The target is a carbonic anhydrase from Pseudonocardiales.

Target sequence: MSHEELVRRYEAGGGKLAAANAEGLAVPPSLRTALLTCMDSRIDTFALFGLTLGEVHVLRNAGGVVTDDVIRSLTISQRKLETRDVVVVQHTGCGLTMFSDDDFCEELATEVGMRPPWRTHAFREPALSVRRDMAQLRHDPFLLPETRVRGFVLDTERFVLEEVYLDG

Starting minibinder sequence: MDREEIKEKMKEEIKQYPGEFYAVIYFIEQGDENAEYYAEERKEMPFPKLDIDYEEFKEILLEAFEELQ

Here is the predicted structure of the unmutated complex.
């Protein structure tokens, strides 16, 4: 019944409000920025950064990690939709800190009868994971050379951002 | 696999996942205290784990990268 609730809310006025909020917005995001974060339902990206609609591209996945599809999306975001800056936010208490990629994929292989062709990008330390992804974004050949990257770990108990640096 | 076979496989991996391998090379070249940790992650993708230590992995990776330039 969860999907029915979404439709009810859209019909009850959510759709009209969304249309009004989008009126007059340009296609390229006005802050020329893409935000990558975890799909964790407690993270409200707009509230966290005080955003209004039309300011950023938002990408979300399990862990807020750089995958092949994130690179595809950011490449399009930059080359067709004028973004230049990337902000990566991963968080404490993330489900991806609770297993290894091998263990998870072996469980799937046993249960399903085949190992997935993708990696989970599981990580133990959020700050080390953010640093890895920042380095990848900085050095990826398909992203524009003027790409600027900032990375953060969100403490989900205090809801405080801690910036992560490649140099230190 | 022998060392040369490992190097040729590594060149294929770099072509497939350039950003991921360029990031590890960056950490190695910077002398990052976590460079071995990041290198270990790359030893496991996307084919069977390489049974070589970090110093050998680093040497082969840098050779492979240089040969691709």
């Amino acid at each position: 019944m969860s999907h029915e609730e979404l439709v009810r809310r859209y019909e009850a006025g959510g759709g009209k409000l969304a249309a009004a909020n989008a009126e007059g917005l340009a296609v390229p995001p006005s802050l020329r920025t893409a935000l990558l974060t975890c799909m964790d339902s407690r993270i409200d990206t707009f509230a966290l950064f005080g955003l209004t609609l039309g300011e950023v591209h938002v990408l979300r996945n399990a862990g807020g990690v750089v995958t092949d599809d994130v690179i595809r999306s950011l490449t399009i975001s930059q080359r067709k939709l004028e973004t230049r800056d990337v902000v990566v936010v991963q968080h404490t208490g993330c489900g991806l800190t609770m297993f290894s990629d091998d263990d998870f994929c072996e469980e799937l292989a046993t249960e399903v009868g085949m190992r997935p062709p993708w990696r989970t990008h599981a990580f133990r330390e959020p700050a080390l994971s953010v640093r890895r992804d920042m380095a990848q974004l900085r050095h990826d050949p398909f992203l524009l050379p003027e790409t600027r990257v900032r990375g953060f770990v969100l403490d989900t108990e205090r809801f405080v951002l801690e910036e992560v640096y490649l140099d230190g | 696999m022998d060392r040369e076979e490992i190097k040729e496989k590594m060149k294929e991996e770099i072509k497939q996942y350039p950003g991921e391998f360029y990031a590890v090379i960056y950490f190695i070249e910077q002398g990052d205290e976590n460079a071995e940790y990041y290198a270990e992650e790359r030893k496991e993708m996307p084919f069977p784990k390489l049974d070589i230590d970090y110093e050998e992995f680093k040497e082969i990776l840098l050779e492979a990268f240089e040969e691709l330039q």

Every structure and every change in binding described here is a computer prediction, not an observation.

## Trial 1: positions 19, 22 and 40

With G19I+Y22Q+E40D, would the binder hold the target more firmly than the starting design does? No, the prediction is less firmly.

In the binder's second helix, Gly19 only grazes the target's Gln136, His139, Asp140 and Pro141, whereas Ile19 packs against them. Binder Tyr26 also gains a hydrogen bond to target Arg138. However, binder Pro18 leaves target Pro141, and Gln22 merely brushes His139, where the Tyr22 ring lay against both His139 and Pro141. Asp40, in the third helix, hardly reaches target Arg124. No single swap can be blamed, and the starting design stays.

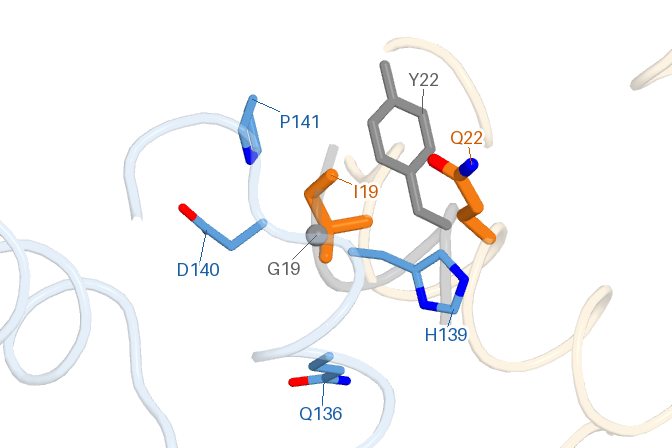
G19I and Y22Q beside target Gln136, His139, Asp140 and Pro141, with old side chains gray, new ones orange and target residues blue. In every panel, a dashed line is a polar contact in that particular model; some don't hold up in repeat predictions, and the text doesn't count them.

## Trial 2: positions 18, 34 and 49

Is the binder worse after P18I+N34Q+K49N? No, its predicted binding is about the same.

Ile18 rests on target Pro141 as proline did, and the binder's loop residue 34 still lies against target Leu128. In another loop, Asn49 gives up the salt bridge from Lys49 to target Asp102, while binder Arg42 no longer sits near the similarly charged target Arg119. A lost attraction and a relieved repulsion may cancel. The starting design is kept.

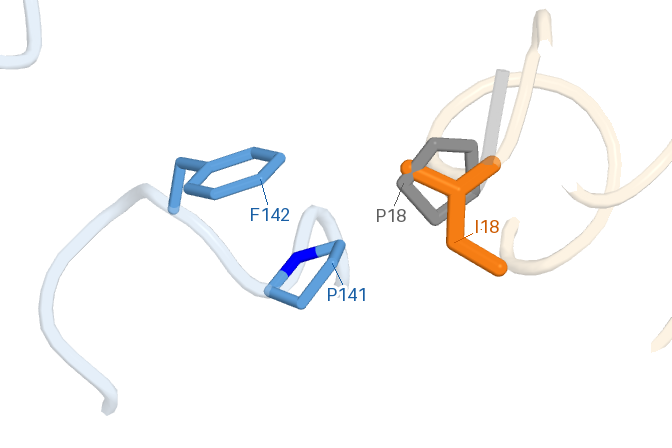
P18I beside target Pro141 and Phe142.

## Trial 3: positions 10, 17, 22 and 40

Does M10L+Y17H+Y22Q+E40D raise, lower or preserve predicted binding? It raises it.

The binder's loop residue Tyr17 scarcely meets target Asp68, but His17 hydrogen-bonds to it, a natural pairing of a ring NH with a carboxylate. Binder Phe47 also settles against target Arg115. Gln22 again gives up the tyrosine's packing, and neither Leu10 nor Asp40 holds a lasting contact. The new hydrogen bond may help, though it is not tested alone. All four swaps carry forward into the best design so far.

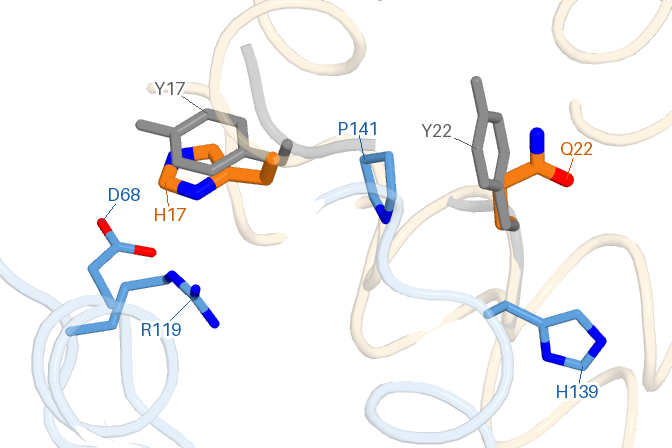
Y22Q and Y17H with target Asp68, Arg119, His139 and Pro141.

## Trial 4: position 62

Would L62K give a firmer hold than the best design so far has? No, the computed hold is weaker.

Position 62 lies in the binder's fourth helix, and neither side chain keeps contact with the target, so the interface offers no explanation. Replacing a hydrophobic residue with a charged one may disturb the binder's own fold. Leu62 stays.

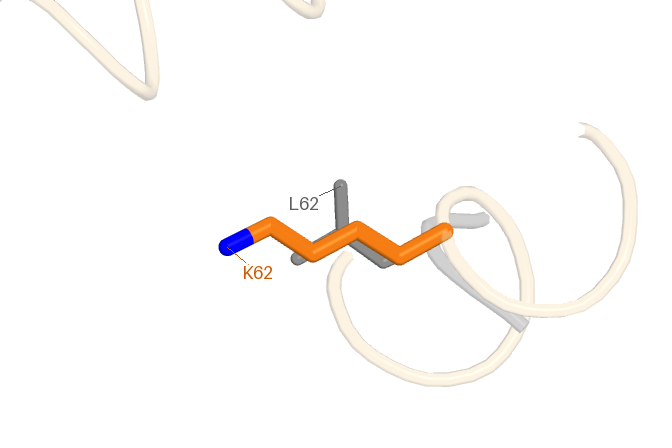
L62K, with no target residue near enough to draw.

## Trial 5: position 19

Does G19I on its own leave the binder worse off? Yes, it is predicted to bind far worse.

As in the first trial, isoleucine fills the space beside target Gln136, His139, Asp140 and Pro141, binder Tyr26 bonds to target Arg138, and binder Pro18 comes off Pro141. The added bulk seems to shift how the helix sits, but these contacts do not account for so large a drop. The swap is dropped.

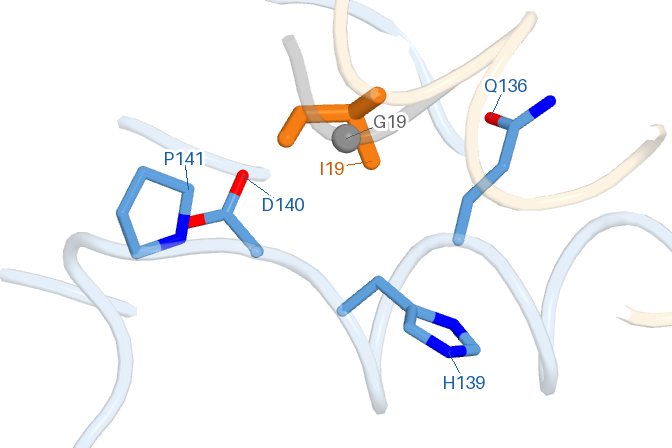
G19I beside target Gln136, His139, Asp140 and Pro141.

## Trial 6: position 20

Is binding expected to rise, fall or hold steady with E20R? It falls sharply.

Glu20, in the binder's second helix, forms a salt bridge with target Arg119 and leans on Gln136. Arg20 finds a different partner in target Asp68, but it loses the Gln136 contact and places a positive charge beside Arg119. Turning that attraction into repulsion probably costs more than the new bridge returns. Glu20 remains.

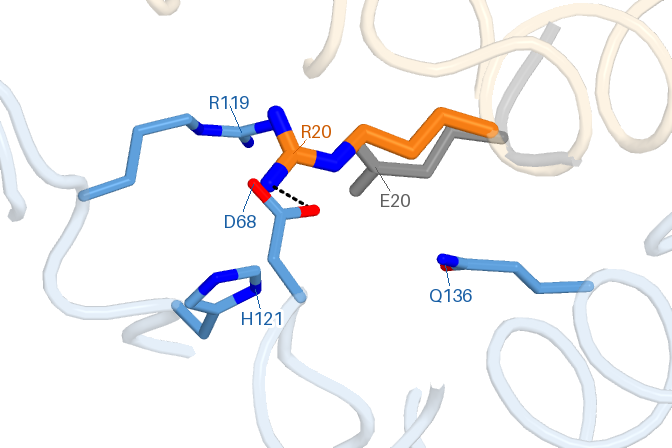
E20R among target Asp68, Arg119, His121 and Gln136.

## Trial 7: position 41

Would the binder grip more tightly with E41D? No, the model predicts a looser grip.

From the binder's third helix, Glu41 both packs against target Arg132 and pairs with its charge. Asp41 keeps that salt bridge and adds one to target Arg119, but loses the packing. Aspartate is one carbon shorter and less at home in a helix, and either could explain why the same charge serves less well. Glu41 is retained.

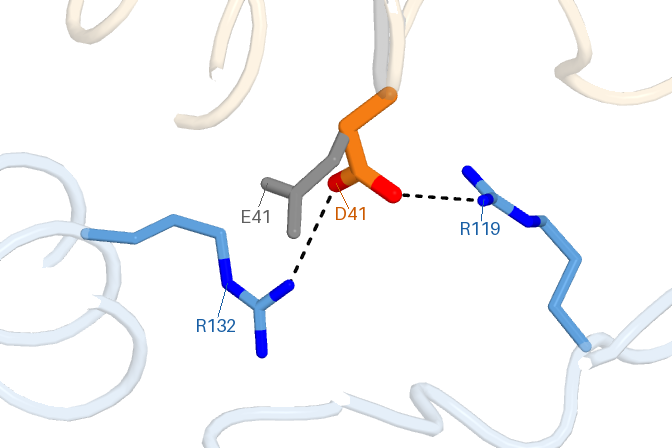
E41D with target Arg119 and Arg132.

## Trial 8: position 18

Is the binder poorer after P18L than the best design so far? Yes, its predicted binding is poorer.

Pro18, at the start of the binder's second helix, sits against target Pro141, while Leu18 makes only a glancing touch. Isoleucine kept this contact in the second trial, so side-chain shape may matter more here than simply being hydrophobic. Pro18 stays.

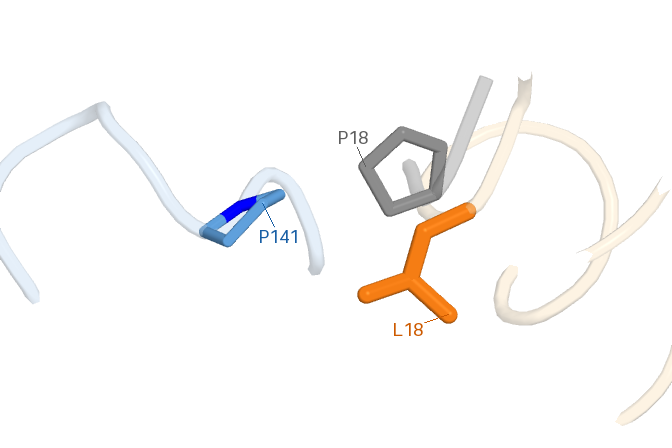
P18L beside target Pro141.

## Trial 9: positions 26, 27 and 38

Does Y26N+F27Y+Y38A strengthen, weaken or preserve computed binding? It weakens it greatly.

Before the swaps, binder Tyr26 lies on target His139, and binder Phe27 on target Arg131, Arg132, Ala135 and Leu166. Binder Tyr38 packs against target Leu128 and Arg132, with hydrogen bonds to the Leu128 backbone and Arg131. Afterward, the model cannot place the binder reliably, so there are no new contacts to read. Removing two rings and making another more polar plausibly dismantles a central patch, though the swaps cannot be separated. None is kept.

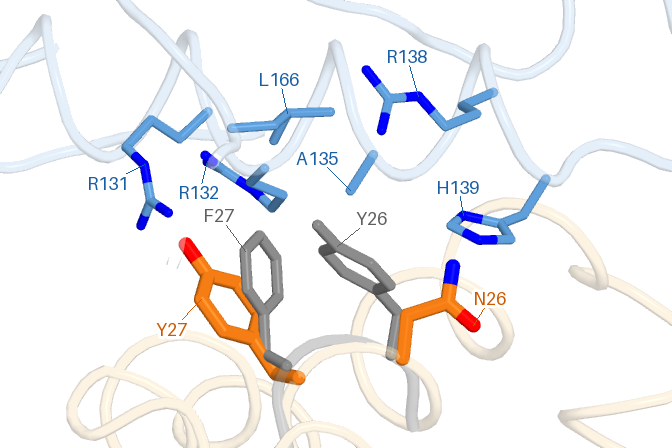
F27Y and Y26N, overlaid on the earlier design's pose, with target Arg131, Arg132, Ala135, Arg138, His139 and Leu166.

## Trial 10: position 45

Would M45S make the binder hold on more firmly? No, less firmly, according to the model.

Met45, in the binder's third helix, lies along target Arg119, whose long side chain offers a hydrophobic stem as well as a charged tip. Serine hardly reaches it, and binder Phe47 loses its contact with target Arg115. The position seems to need a long, nonpolar side chain, and Met45 remains.

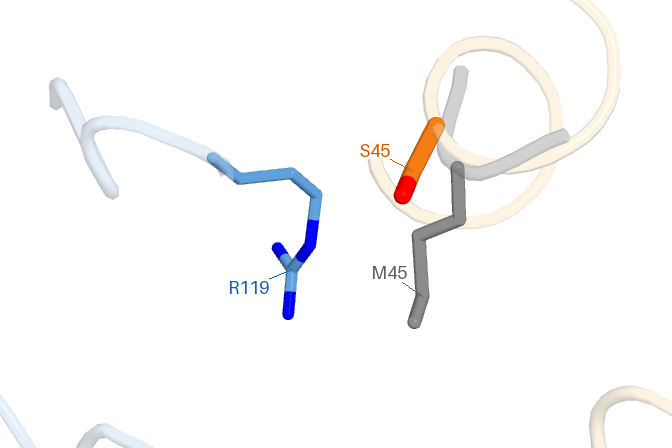
M45S beside target Arg119.

## Trial 11: positions 2, 19 and 46

Does the binder fare worse with D2T+G19I+P46V? No, it is predicted to bind better.

Ile19 makes its familiar contacts with target Gln136, His139, Asp140 and Pro141. Binder Tyr26 again bonds to target Arg138, while binder Pro18 and Phe47 lose their packing. This time, binder Tyr37 also packs on target Glu125 and hydrogen-bonds to its backbone.

Neither position 2, in a loop, nor position 46, in the third helix, holds a steady contact before or after. Yet G19I alone was strongly unfavorable, so one or both of these swaps must matter. Perhaps removing the proline lets that helix settle differently. All three join the best design so far.

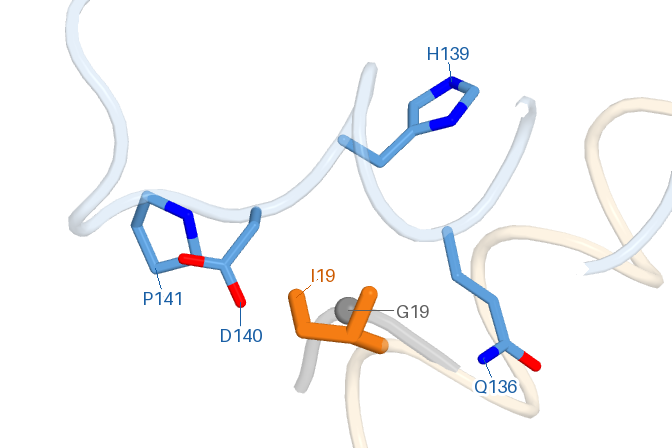
G19I with target Gln136, His139, Asp140 and Pro141.

## Trial 12: positions 19, 37, 38 and 45

Does I19T+Y37E+Y38F+M45E lift predicted binding, lower it or leave it alone? It lowers it a great deal.

Thr19 hydrogen-bonds to target Gln136 and still meets Asp140, but abandons His139 and Pro141. Glu37 keeps target Leu128 while losing the tyrosine's hold on Arg124 and Glu125. Phe38 retains ring packing without the hydrogen bonds, and Glu45 trades packing on target Arg119 for a salt bridge.

Elsewhere, binder Asn34 bonds to target Arg131, but binder Glu20 and Ala23 leave Gln136, and Lys49 parts from target Asp102. The polar gains apparently fail to repay the lost packing. The set is discarded.

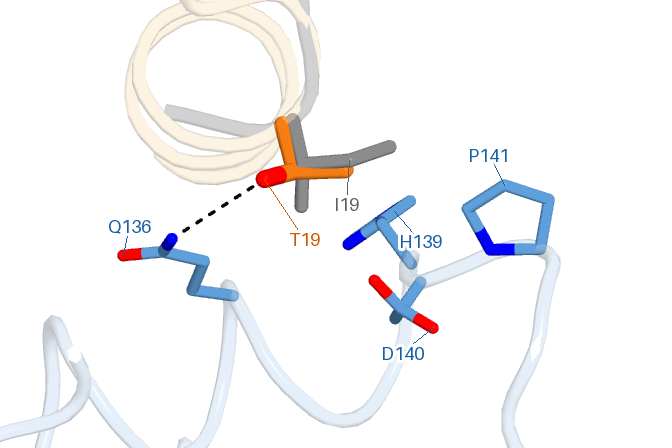
I19T beside target Gln136, His139, Asp140 and Pro141.

## Trial 13: positions 34, 37 and 48

With N34D+Y37E+P48S, would the binder cling more tightly? No, the predicted hold is much weaker.

Asp34 and Glu37 form salt bridges with target Arg131 and Arg124 respectively, and both still touch Leu128. But Tyr37's packing on Arg124 and Glu125 goes, along with its backbone hydrogen bond. In the binder's loop, Ser48 loses the contact Pro48 made with target Asp102, and Lys49 loses its bridge there. Exposed charge pairs compete with water and may be poor substitutes for close packing. Nothing carries forward.

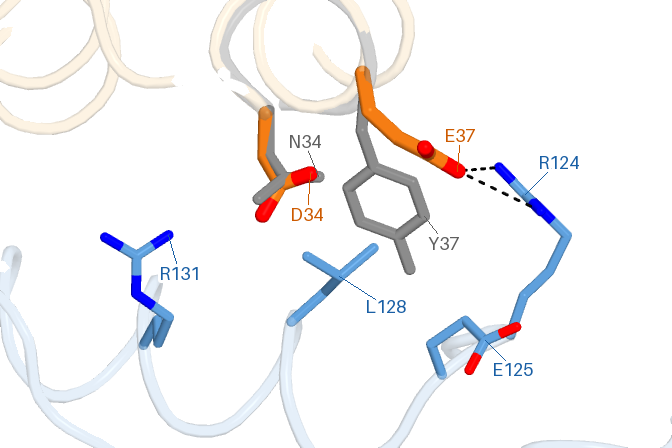
Y37E and N34D with target Arg124, Glu125, Leu128 and Arg131.

## Trial 14: position 38

Is the binder worse after Y38E? Yes, far worse in the prediction.

Tyr38, in the binder's third helix, rests on target Leu128 and Arg132 and hydrogen-bonds to Arg131 and the Leu128 backbone. With glutamate, no dependable arrangement of the complex emerges. The nearby arginines might seem to invite an acid, but this lone swap suggests that charge cannot replace the ring. Tyr38 stays.

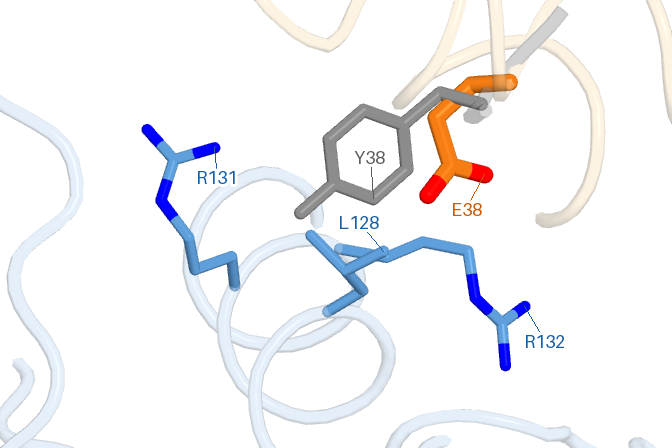
Y38E with target Leu128, Arg131 and Arg132.

## Trial 15: positions 26, 37 and 41

Does Y26N+Y37Q+E41Y raise, lower or maintain computed binding? It lowers it steeply.

Binder Tyr26 had packed on target His139 and Leu166 and bonded to Arg138 and Asp167. Binder Tyr37 had covered target Arg124, Glu125 and Leu128, and binder Glu41 had paired with target Arg132. With all of them replaced, the binder's position becomes too uncertain to assign contacts. Losing these rings and the charge together probably removes too much support, and the swaps are set aside.

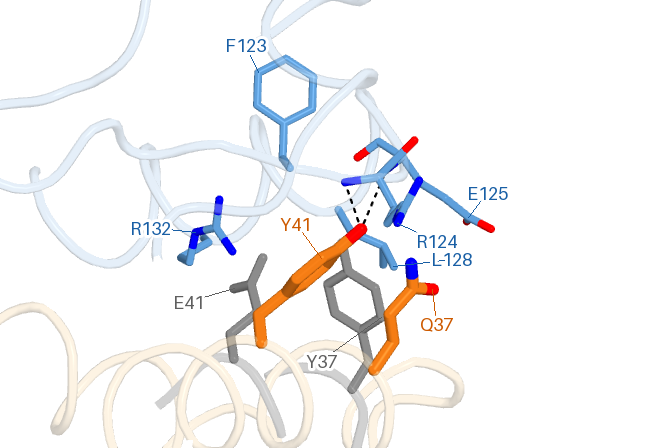
E41Y and Y37Q with target Phe123, Arg124, Glu125, Leu128 and Arg132.

## Trial 16: position 38

Would Y38F alone give a firmer hold than the best design so far has? Yes, the predicted hold is firmer.

Removing the hydroxyl costs the hydrogen bonds to target Arg131 and the Leu128 backbone, but the ring now packs against Arg131 as well as Leu128 and Arg132. Read alongside the glutamate result, this suggests that the site values a nonpolar ring over polar bonds. It also suggests that the drop in the twelfth trial came from the accompanying swaps or their combination. Phe38 is kept.

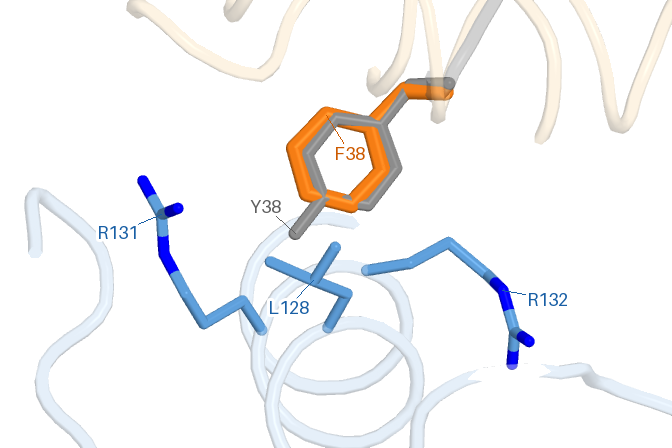
Y38F with target Leu128, Arg131 and Arg132.

## What the target wants

The best design overall carries D2T+M10L+Y17H+G19I+Y22Q+Y38F+E40D+P46V. It is predicted to bind far better than the starting design, with a confidently modelled interface.

Final sequence: MTREEIKEKLKEEIKQHPIEFQAVIYFIEQGDENAEYFADERKEMVFPKLDIDYEEFKEILLEAFEELQ

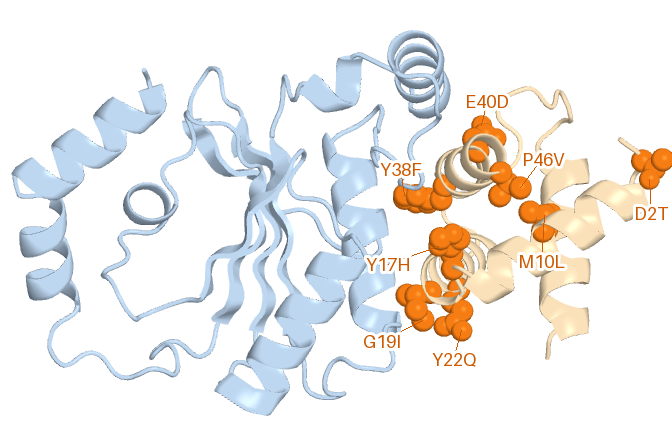
The whole final complex, with the target pale blue, the binder pale orange and side chains that differ from the start as orange spheres.

The predictions favor aromatic rings from the binder's second and third helices laid across the target's surface. Phe38, on target Leu128, Arg131 and Arg132, has the clearest support. Binder Phe27 covers the same arginines plus Ala135 and Leu166, Tyr26 reaches target His139 and Asp167, and Tyr37 holds target Arg124 and Glu125, although these three were only changed alongside other residues.

Around the rings, the predictions favor binder Glu20 facing target Arg119, the longer acid Glu41 facing Arg132, and Met45 lying along Arg119. Ile19 fits against target Gln136 and His139 through Pro141, but is favored only in company with D2T+P46V.

They argue against a positive charge at binder position 20, shortened side chains at 41 or 45, leucine at 18, and lysine at 62, even though it lies away from the target. Above all, they discourage trading the rings for small or acidic residues, however inviting the target's arginines look.